# Substitutions in an Antibody Against a THAP4-like Beta-Barrel Protein

The target is a THAP4-like heme-binding beta-barrel domain-containing protein from the Telluria group.

Target sequence: MFSLDDFAQLQFLEGRWKGVAPYGKEFFEEYTRPEPAVFQSHRFPDSAFTGHTDGATISLKDGEVISQWGEYTWKASSIGADSAAFEPVNAPSQFVWRRVDDATLEARQHWTADGKAQEFTLQLTKLN

Starting antibody, heavy-chain and light-chain variable domains, each numbered sequentially from its first residue: VH: EVQLVESGGGLVQPGGSLRLSCAASGFSSRFFYITWVRQAPGKGLEWVSVIDTDGDTSYADSVKGRFTISRHNSKNTLFLQMNSLRAEDTAVYYCARWWEFGPEPVWGQGTTVTVSS VL: DIQMTQSPSSLSASVGDRVTITCRASQSINNYFNWYQQKPGKAPKLLIFAVDKLATGAPSRFSGSGSGTDFTLTISSLQPEDFATYYCQQITSDGKMTFGQGTKLEIK

The predicted pose of the binder on its target:
């Protein structure tokens, strides 16, 4: 069960970020907190941060923290001041956020294939 | 269940036009890259076109100027408009979706285009 | 443009054999390099992505390695269901894809 204070620790996600997708394309993402129990992300086509096309909603309800992006859903298993782990409910992999330092955020995915652990990590760089 | 279903293939004369459809179900296609890949009889896989989550498109040189990929979000469907068709465009055309952050592509069953006099 | 050349173009092997398929890029490429399996009449199936990451649903007897211009798919112990054609694939930053010409694997 997560409290509102536990949930607020996700503030390490807030800000404007630039990442590089696995195939080398830059992407731009902004996390905001529109309500005390909601964090919202938006993805942007360039560094002007205008005109987003999608976003994830992370919400606290009845002690549970759910992240939803399109049809994908995750449930938080841990939330800390510089990291959070989200277990797949309807999604292909575990998603782990880790704030490495003031300028760097890691988005890490974990899954298994035929009993073997697999991992894929993206780095995002803070712009603002 | 996540599915992609191609349709609109058939026999067409050189110089003709055809529109392929790729109907997505079980997911919202606007959150993924959607790609067309073709395979001529007895040949390997050849990339044709992609549309990304922002609506930006890219095309193989062999089809640029003749083919147009588009996404109709309200119908969860993608299209490949093929104009000025040539015999070398004869192939099975697959649509596929892929998530730019993960390894989980989904492919359709393919639709056959035959360009012949 | 990047060309991907696979070796061999075809091979025959026995159940239980260790099989290696290579793919050479015409210039150094990033690590967004994938391997696909395709059986006759079927759509391609992803086996390996990002050089060495095993895709969900792929058997662990498949592994990938390589960097720069030289990449390898290995099947540690060939099974009857591995009869297929294998393709390497590279994706550039603008979303363009390049496939190798394919390697047809026949089971003796």
């Amino acid at each position: 069960m997560f409290s509102l204070d536990d949930f607020a620790q996700l503030q390490f996600l807030e800000g404007r970020w630039k990442g590089v997708a696995p195939y080398g394309k830059e992407f731009f993402e902004e996390y905001t907190r529109p309500e005390p129990a909601v964090f919202q992300s938006h993805r942007f086509p360039d560094s002007a941060f205008t005109g987003h096309t999608d976003g994830a909603t992370i919400s606290l309800k009845d002690g549970e923290v759910i992240s939803q992006w399109g049809e994908y859903t995750w449930k938080a298993s841990s939330i800390g001041a510089d990291s959070a782990a989200f277990e797949p409910v309807n999604a292909p992999s575990q998603f782990v956020w880790r704030r490495v330092d003031d300028a760097t955020l890691e988005a890490r995915q974990h899954w298994t294939a035929d009993g073997k652990a697999q991992e894929f990590t993206l780095q995002l760089t803070k712009l603002n | 269940e996540v599915q992609l279903v191609e349709s609109g293939g058939g026999l067409v004369q050189p110089g003709g036009s055809l529109r392929l459809s790729c109907a997505a179900s079980g997911f919202s296609s606007r959150f993924f890259y959607i790609t067309w890949v073709r395979q001529a009889p007895g040949k390997g896989l050849e990339w044709v076109s992609v549309i990304d989550t922002d609506g930006d498109t890219s095309y193989a040189d062999s089809v640029k100027g003749r083919f147009t990929i588009s996404r109709h979000n309200s119908k969860n469907t993608l299209f490949l408009q093929m104009n000025s068709l040539r015999a070398e465009d004869t192939a099975v055309y697959y649509c596929a979706r892929w998530w730019e952050f993960g390894p989980e592509p989904v492919w359709g069953q393919g639709t056959t285009v035959t360009v012949s006099s | 443009d990047i060309q991907m050349t696979q070796s061999p173009s075809s091979l025959s092997a026995s159940v239980g054999d260790r099989v290696t398929i290579t793919c050479r890029a015409s210039q150094s490429i990033n690590n967004y390099f994938n391997w696909y399996q395709q059986k006759p009449g079927k759509a391609p199936k992803l086996l390996i992505f990002a050089v060495d990451k095993l895709a969900t649903g792929a058997p662990s007897r498949f592994s990938g390695s390589g960097s720069g211009t030289d990449f390898t798919l290995t099947i540690s112990s060939l099974q009857p269901e591995d009869f297929a054609t294998y393709y390497c694939q590279q994706i550039t930053s603008d979303g363009k894809m390049t496939f190798g010409q394919g390697t047809k694997l026949e089971i003796k």

Every structure and every verdict on binding below was computed, not measured at the bench.

1. The first mutant carried tyrosine in place of Glu100 in heavy-chain CDR-H3. Glu100 packed on the target's Tyr23 and formed a salt bridge with the target's Arg43. The substitution was predicted to impair binding severely, so the starting design remained the running best. The model did not place Tyr100 reliably, so its new contacts are unknown. The likely cost was the lost negative charge opposite Arg43.

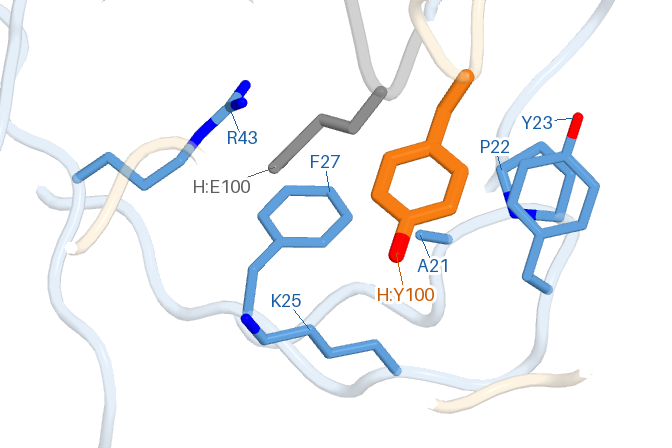
Close-up of tyrosine in place of heavy-chain Glu100, with the target's Ala21, Pro22, Tyr23, Lys25, Phe27 and Arg43; the old side chain is gray, the new one orange and the target blue. These views use one predicted model apiece and draw its polar contacts as dashes; the text goes by what most predictions agree on, which may be fewer bonds.

2. Two substitutions came together: phenylalanine in place of Tyr33 in heavy-chain CDR-H1, and tyrosine in place of Leu54 in light-chain CDR-L2. Tyr33 hydrogen-bonded to the target's Tyr23 and Lys25 and packed on Tyr23. Leu54 packed on the target's Ala113 and Gln118, while its backbone hydrogen-bonded to Trp111 and Gln118. This mutant ranked lower than the running best, which stood. The whole antibody shifted on the target. Phe33 packed on Tyr23 and Lys25 without the hydrogen bonds, Tyr54 had only a faint contact with Gln118, and heavy-chain Phe31 lost its packing on Asp54, Trp69 and Gly70. Tyrosine was perhaps too large for leucine's place, though the pair cannot be separated here.

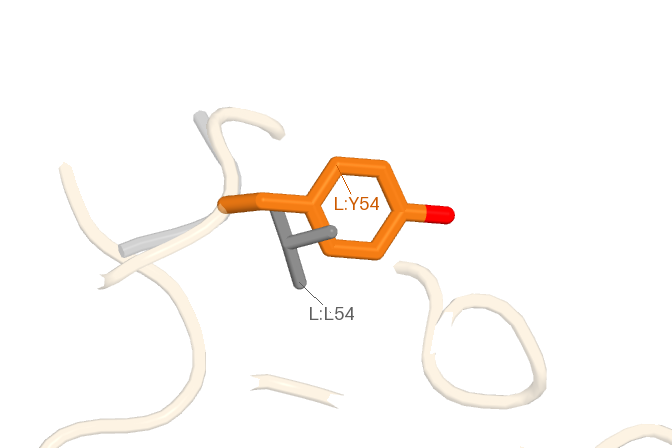
Close-up of tyrosine in place of light-chain Leu54, with the old binder laid onto the new pose and no target residue close enough to be drawn.

3. The next mutant combined aspartate in place of Phe32 in heavy-chain CDR-H1 with phenylalanine in place of Ala55 in light-chain CDR-L2. Phe32 packed on the target's Tyr72; Ala55 made only slight contact with Trp111 and Ala113. Together the substitutions were predicted to hurt binding badly, and the running best was kept. Neither new side chain was positioned dependably. A charged aspartate is a poor substitute for an aromatic ring against Tyr72, which may be part of the reason, but the share of each change is unknown.

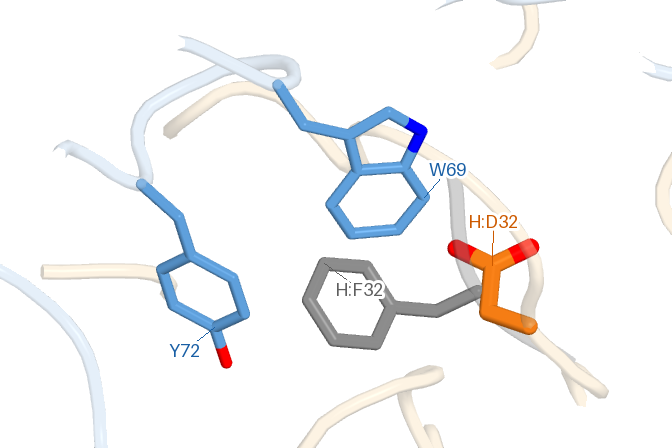
Close-up of aspartate in place of heavy-chain Phe32, laid onto the earlier design's pose, with the target's Trp69 and Tyr72.

4. Valine in place of Gly102 in heavy-chain CDR-H3 was tried alone. Gly102 had little more than a glancing contact with the target's Gln109. The mutant ranked below the running best and was not carried forward. Val102 did gain packing on the target's Pro92, but on the light chain Lys53 lost its packing on Trp111 and Ser60 lost its packing on Lys116. The added bulk may have disturbed the fit elsewhere.

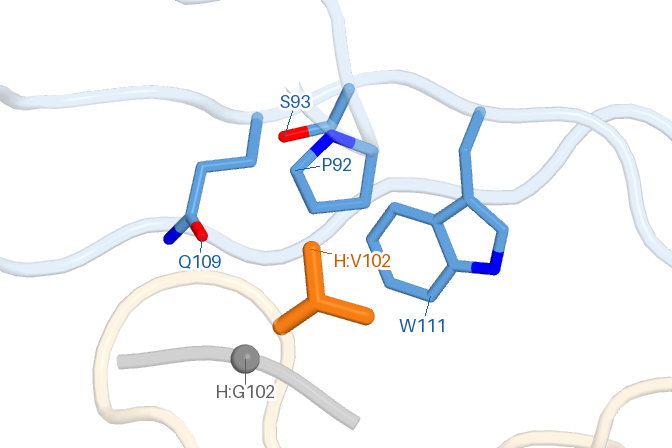
Close-up of valine in place of heavy-chain Gly102, with the target's Pro92, Ser93, Gln109 and Trp111.

5. Isoleucine in place of Thr53 in heavy-chain CDR-H2 came next. Thr53 lightly touched two target residues, Arg43 and the target's own Thr53. This substitution was predicted to improve binding, and the mutant became the running best. Ile53 packed on Arg43. Nearby, heavy-chain Arg30 gained a salt bridge with the target's Asp54, and heavy-chain Asp54 gained one with Arg43. The larger nonpolar side chain probably offered more surface to Arg43 than threonine did.

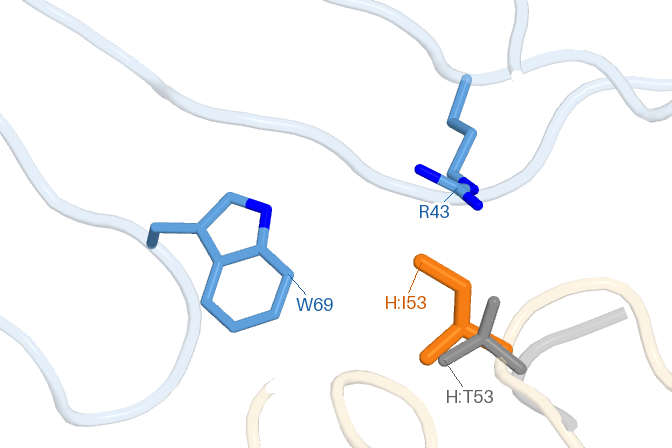
Close-up of isoleucine in place of heavy-chain Thr53, with the target's Arg43 and Trp69.

6. With Ile53 in place, tyrosine was again put in place of heavy-chain Glu100, which still packed on Tyr23 and paired with Arg43. Once more the predicted loss was large, and the running best was unchanged. This time Tyr100 was placed, packing on the target's Ala21, Pro22, Tyr23, Phe27, Arg43 and Leu122. Its neighbor Phe101 moved off Ala21 and Phe27 and onto Phe95. Broad packing evidently did not make up for what was lost, plausibly the negative charge facing Arg43.

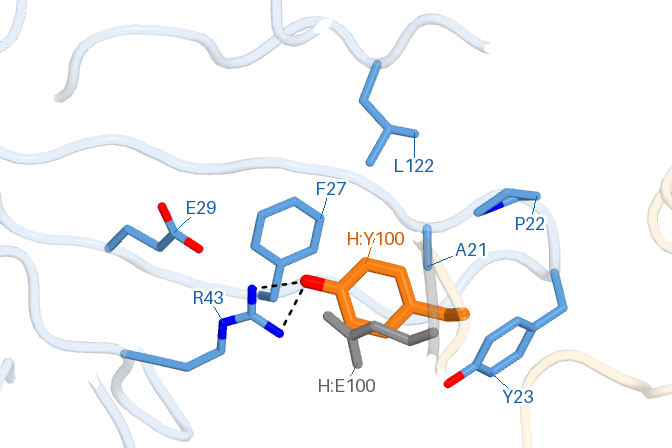
Close-up of tyrosine in place of heavy-chain Glu100 in the Ile53 background, with the target's Ala21, Pro22, Tyr23, Phe27, Glu29, Arg43 and Leu122.

7. This mutant had asparagine in place of Asp52 in heavy-chain CDR-H2 and isoleucine in place of Phe101 in CDR-H3. Asp52 formed a salt bridge with the target's Lys25. Phe101 packed on Ala21, Pro22, Phe27 and Leu122, and its backbone hydrogen-bonded to Gln109. The pair ranked far lower, and the running best held. No reliable contacts could be read for either new residue. Asparagine cannot supply the charge that paired with Lys25, a likely contributor, but the two effects remain tangled.

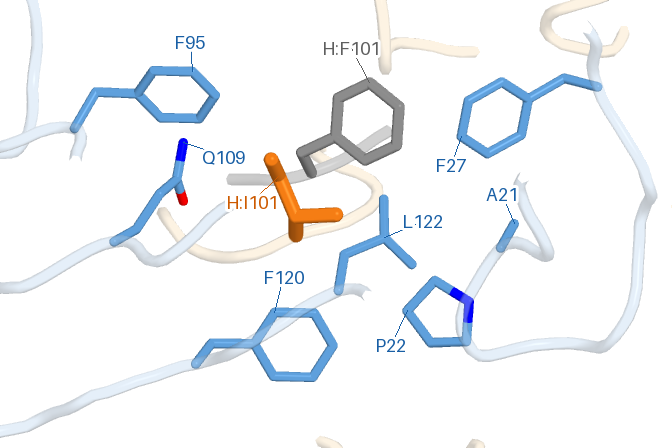
Close-up of isoleucine in place of heavy-chain Phe101, with the target's Ala21, Pro22, Phe27, Phe95, Gln109, Phe120 and Leu122.

8. Tyrosine replaced Phe31 in heavy-chain CDR-H1, where the phenylalanine packed on the target's Asp54, Trp69 and Gly70. The mutant ranked level with the running best, so the earlier design was retained. Tyr31 packed on the same residues. Both side chains are aromatic, and the added hydroxyl made no new contact, which fits the lack of change.

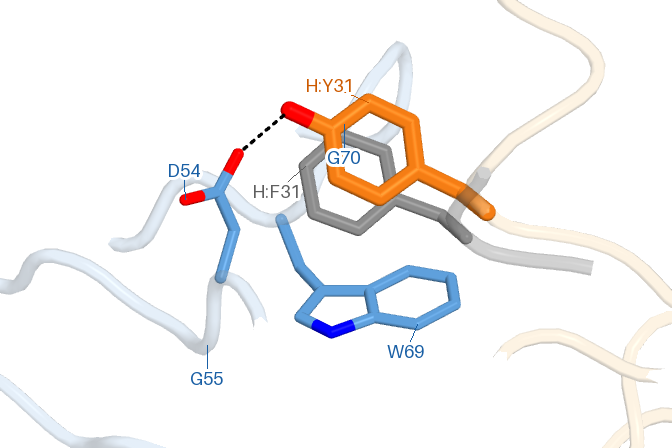
Close-up of tyrosine in place of heavy-chain Phe31, with the target's Asp54, Gly55, Trp69 and Gly70.

9. Valine in place of heavy-chain Gly102 was revisited beside Ile53; the glycine still only grazed Gln109. Again this was expected to hurt, and the substitution was left out. Val102 now packed on the target's Tyr72, but neighboring Trp99 gave up its packing on Tyr72, Pro92 and Gln109. The valine may have crowded the tryptophan in this setting.

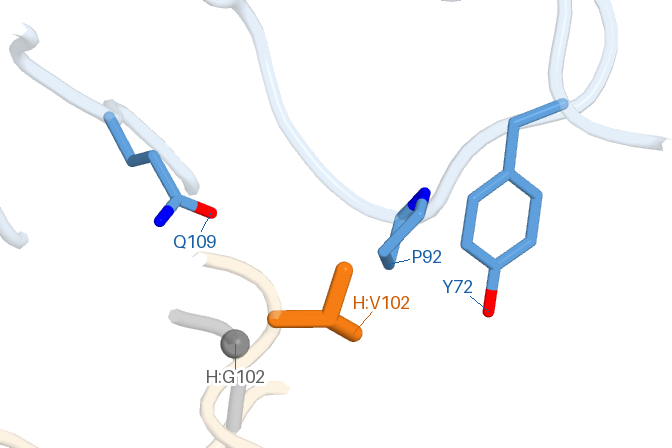
Close-up of valine in place of heavy-chain Gly102 in the Ile53 background, with the target's Tyr72, Pro92 and Gln109.

10. Phenylalanine in place of light-chain Leu54 was tested alone. The leucine packed on Ala113 and Gln118, with backbone hydrogen bonds to Trp111 and Gln118. Predicted binding fell sharply, and the running best survived. Phe54 kept only a marginal contact with Gln118. As with tyrosine earlier, a large aromatic ring seems not to fit where leucine does.

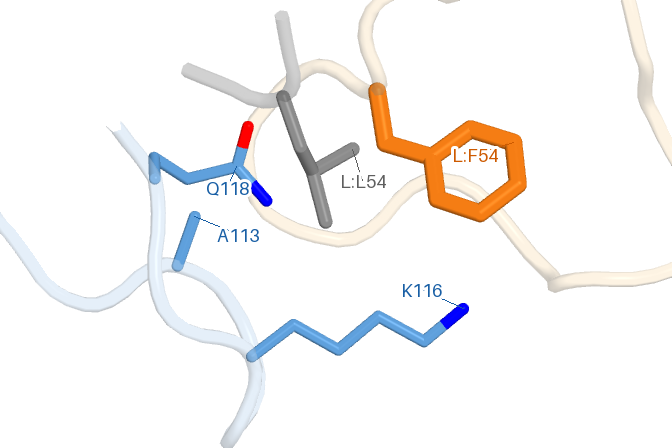
Close-up of phenylalanine in place of light-chain Leu54, with the target's Ala113, Lys116 and Gln118.

11. Histidine in place of Phe27 in heavy-chain CDR-H1 was paired with glutamine in place of heavy-chain Ile53. Phe27 lightly touched the target's Glu71, and Ile53 packed on Arg43. The mutant ranked far below the running best, which kept its place. The antibody shifted on the target: His27 still only brushed Glu71, Gln53 made faint contacts with Lys25, Phe27 and Arg43, and heavy-chain Arg30 lost its salt bridge with Asp54. Replacing nonpolar Ile53 with a polar side chain may have contributed, though histidine's part is not isolated.

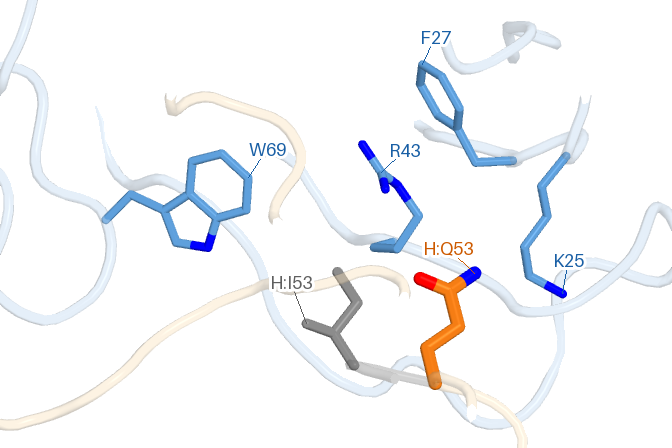
Close-up of glutamine in place of heavy-chain Ile53, with the target's Lys25, Phe27, Arg43 and Trp69.

12. Two heavy-chain substitutions were combined: aspartate in place of Tyr33 and tyrosine in place of Glu100. Tyr33 hydrogen-bonded to and packed on the target's Tyr23; Glu100 packed on Tyr23 and paired with Arg43. The combination was predicted to improve binding, so both changes joined Ile53 in the new running best. Asp33 hydrogen-bonded to Tyr23. Tyr100 packed on Ala21, Pro22, Tyr23 and Phe27 and hydrogen-bonded to Arg43. Since tyrosine at 100 had fared badly without Asp33, the pairing appears to matter; perhaps Asp33 restored negative charge to this positively charged region.

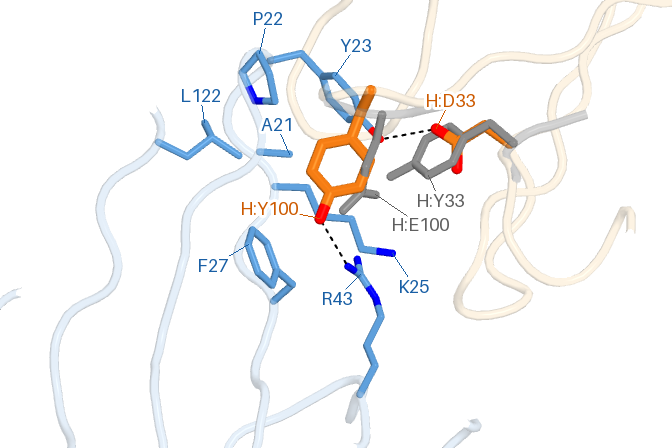
Close-up of aspartate in place of heavy-chain Tyr33 and tyrosine in place of heavy-chain Glu100, with the target's Ala21, Pro22, Tyr23, Lys25, Phe27, Arg43 and Leu122.

13. Asparagine then took the place of heavy-chain Tyr100, whose ring packed on Ala21, Pro22, Tyr23 and Phe27 alongside the hydrogen bond to Arg43. The substitution was predicted to impair binding, and Tyr100 was retained. Asn100 packed only on Tyr23, while Phe101 lost its packing on Phe95, Ala107 and Gln109. A small polar side chain probably covers this largely nonpolar patch poorly.

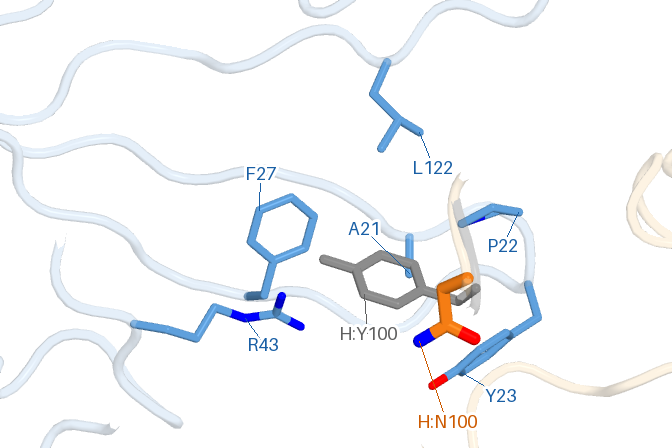
Close-up of asparagine in place of heavy-chain Tyr100, with the target's Ala21, Pro22, Tyr23, Phe27, Arg43 and Leu122.

14. Leucine in place of heavy-chain Phe101 was joined by alanine in place of Ser93 in light-chain CDR-L3. Phe101 packed on Phe95, Ala107, Arg108, Gln109, Phe120, Thr121 and Leu122, with a backbone hydrogen bond to Gln109. Ser93 packed on Gly24 and made a backbone-to-backbone hydrogen bond with Tyr23. The ranking barely moved, and the running best stayed. Leu101 kept the backbone bond and packed on Phe27, Phe95 and Leu122; Ala93 kept all of serine's contacts. The serine hydroxyl therefore looks dispensable, but the contacts do not explain why leucine's narrower packing cost so little.

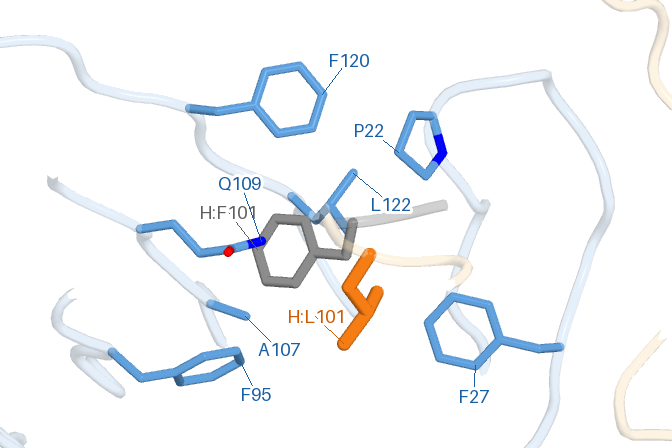
Close-up of leucine in place of heavy-chain Phe101, with the target's Pro22, Phe27, Phe95, Ala107, Gln109, Phe120 and Leu122.

15. Histidine in place of heavy-chain Phe31 was combined with valine in place of heavy-chain Gly102. Phe31 packed on Asp54, Trp69 and Gly70; Gly102 scarcely met Gln109. This mutant ranked higher, and both substitutions entered the running best. His31 kept the phenylalanine's packing and added a hydrogen bond to the target's Asp54, while Val102 packed on Gln109. Some contacts were lost, including Arg30's salt bridge with Asp54 and Trp99's packing on Tyr72. Histidine's polar ring suits an acidic neighbor, a plausible benefit, but the gain belongs to the pair.

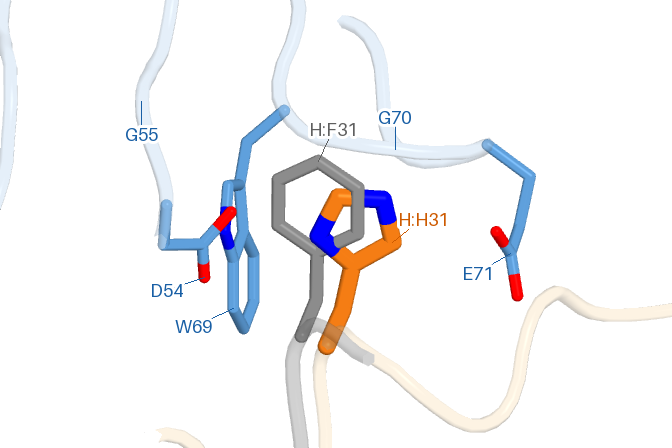
Close-up of histidine in place of heavy-chain Phe31, with the target's Asp54, Gly55, Trp69, Gly70 and Glu71.

16. Leucine was placed at two heavy-chain positions, replacing Phe27 and Tyr100. Phe27 lightly touched Glu71; Tyr100 packed on Ala21, Pro22, Tyr23 and Leu122. The double mutant was predicted to bind less well, and neither change was adopted. Leu27 packed on Glu71, but Leu100 packed only on Pro22, and the backbone hydrogen bond from heavy-chain Ser28 to Glu71 disappeared. Losing tyrosine's broad aromatic surface is a likely factor, though the two substitutions were not tested apart.

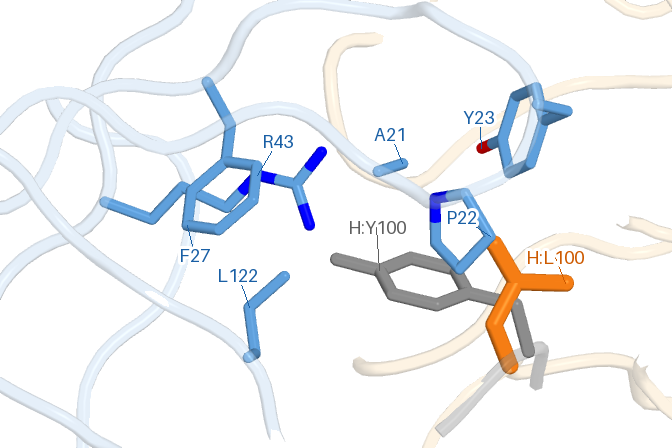
Close-up of leucine in place of heavy-chain Tyr100, with the target's Ala21, Pro22, Tyr23, Phe27, Arg43 and Leu122.

The overall best was the mutant from paragraph 15, with heavy-chain His31, Asp33, Ile53, Tyr100 and Val102 and an unchanged light chain. It was predicted to bind far better than the starting design.

Final antibody, heavy-chain and light-chain variable domains: VH: EVQLVESGGGLVQPGGSLRLSCAASGFSSRHFDITWVRQAPGKGLEWVSVIDIDGDTSYADSVKGRFTISRHNSKNTLFLQMNSLRAEDTAVYYCARWWYFVPEPVWGQGTTVTVSS VL: DIQMTQSPSSLSASVGDRVTITCRASQSINNYFNWYQQKPGKAPKLLIFAVDKLATGAPSRFSGSGSGTDFTLTISSLQPEDFATYYCQQITSDGKMTFGQGTKLEIK

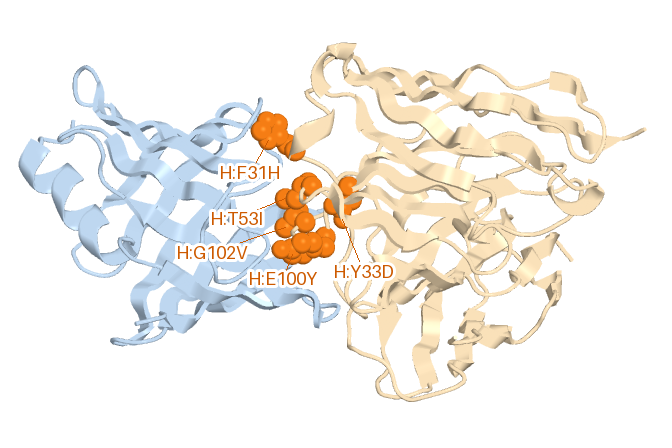
The whole final complex, with the target pale blue, the binder pale orange and the side chains that differ from the start shown as orange spheres.

The predictions favor a binder that matches two kinds of surface on this target. Around the target's Lys25 and Arg43, they favor negative charge: in the final model, heavy-chain Asp52, Asp54 and Asp56 all pair with Lys25, and Asp54 also pairs with Arg43. Heavy-chain position 53 favors a nonpolar side chain against Arg43; isoleucine ranked above threonine, and glutamine fared badly, although alongside another change. Along Ala21, Pro22, Tyr23 and Leu122, position 100 favors tyrosine when Asp33 is present. Without Asp33, glutamate was clearly preferred, so these two positions should be designed together.

Heavy-chain position 31 favors an aromatic ring over Trp69 and Gly70, with histidine promising beside Asp54. Position 101 favors a nonpolar side chain facing Phe95, Phe120 and Leu122; leucine was tolerated beside a light-chain change, while isoleucine appeared only in a failing pair. Position 102 depends on its surroundings: valine alone was unfavorable, yet it belonged to the best combination.

On the light chain, position 54 favors leucine against Ala113 and Gln118, and bulky aromatic rings there are best avoided. Position 93 seems to contribute mainly through its backbone. Phe49, Lys53 and Ser60 also contact the target in the final model, but they were never varied, so their preferred side chains remain open. The main things to avoid are removing acidic groups near Lys25 and Arg43 without compensation, and judging a substitution by its new packing alone.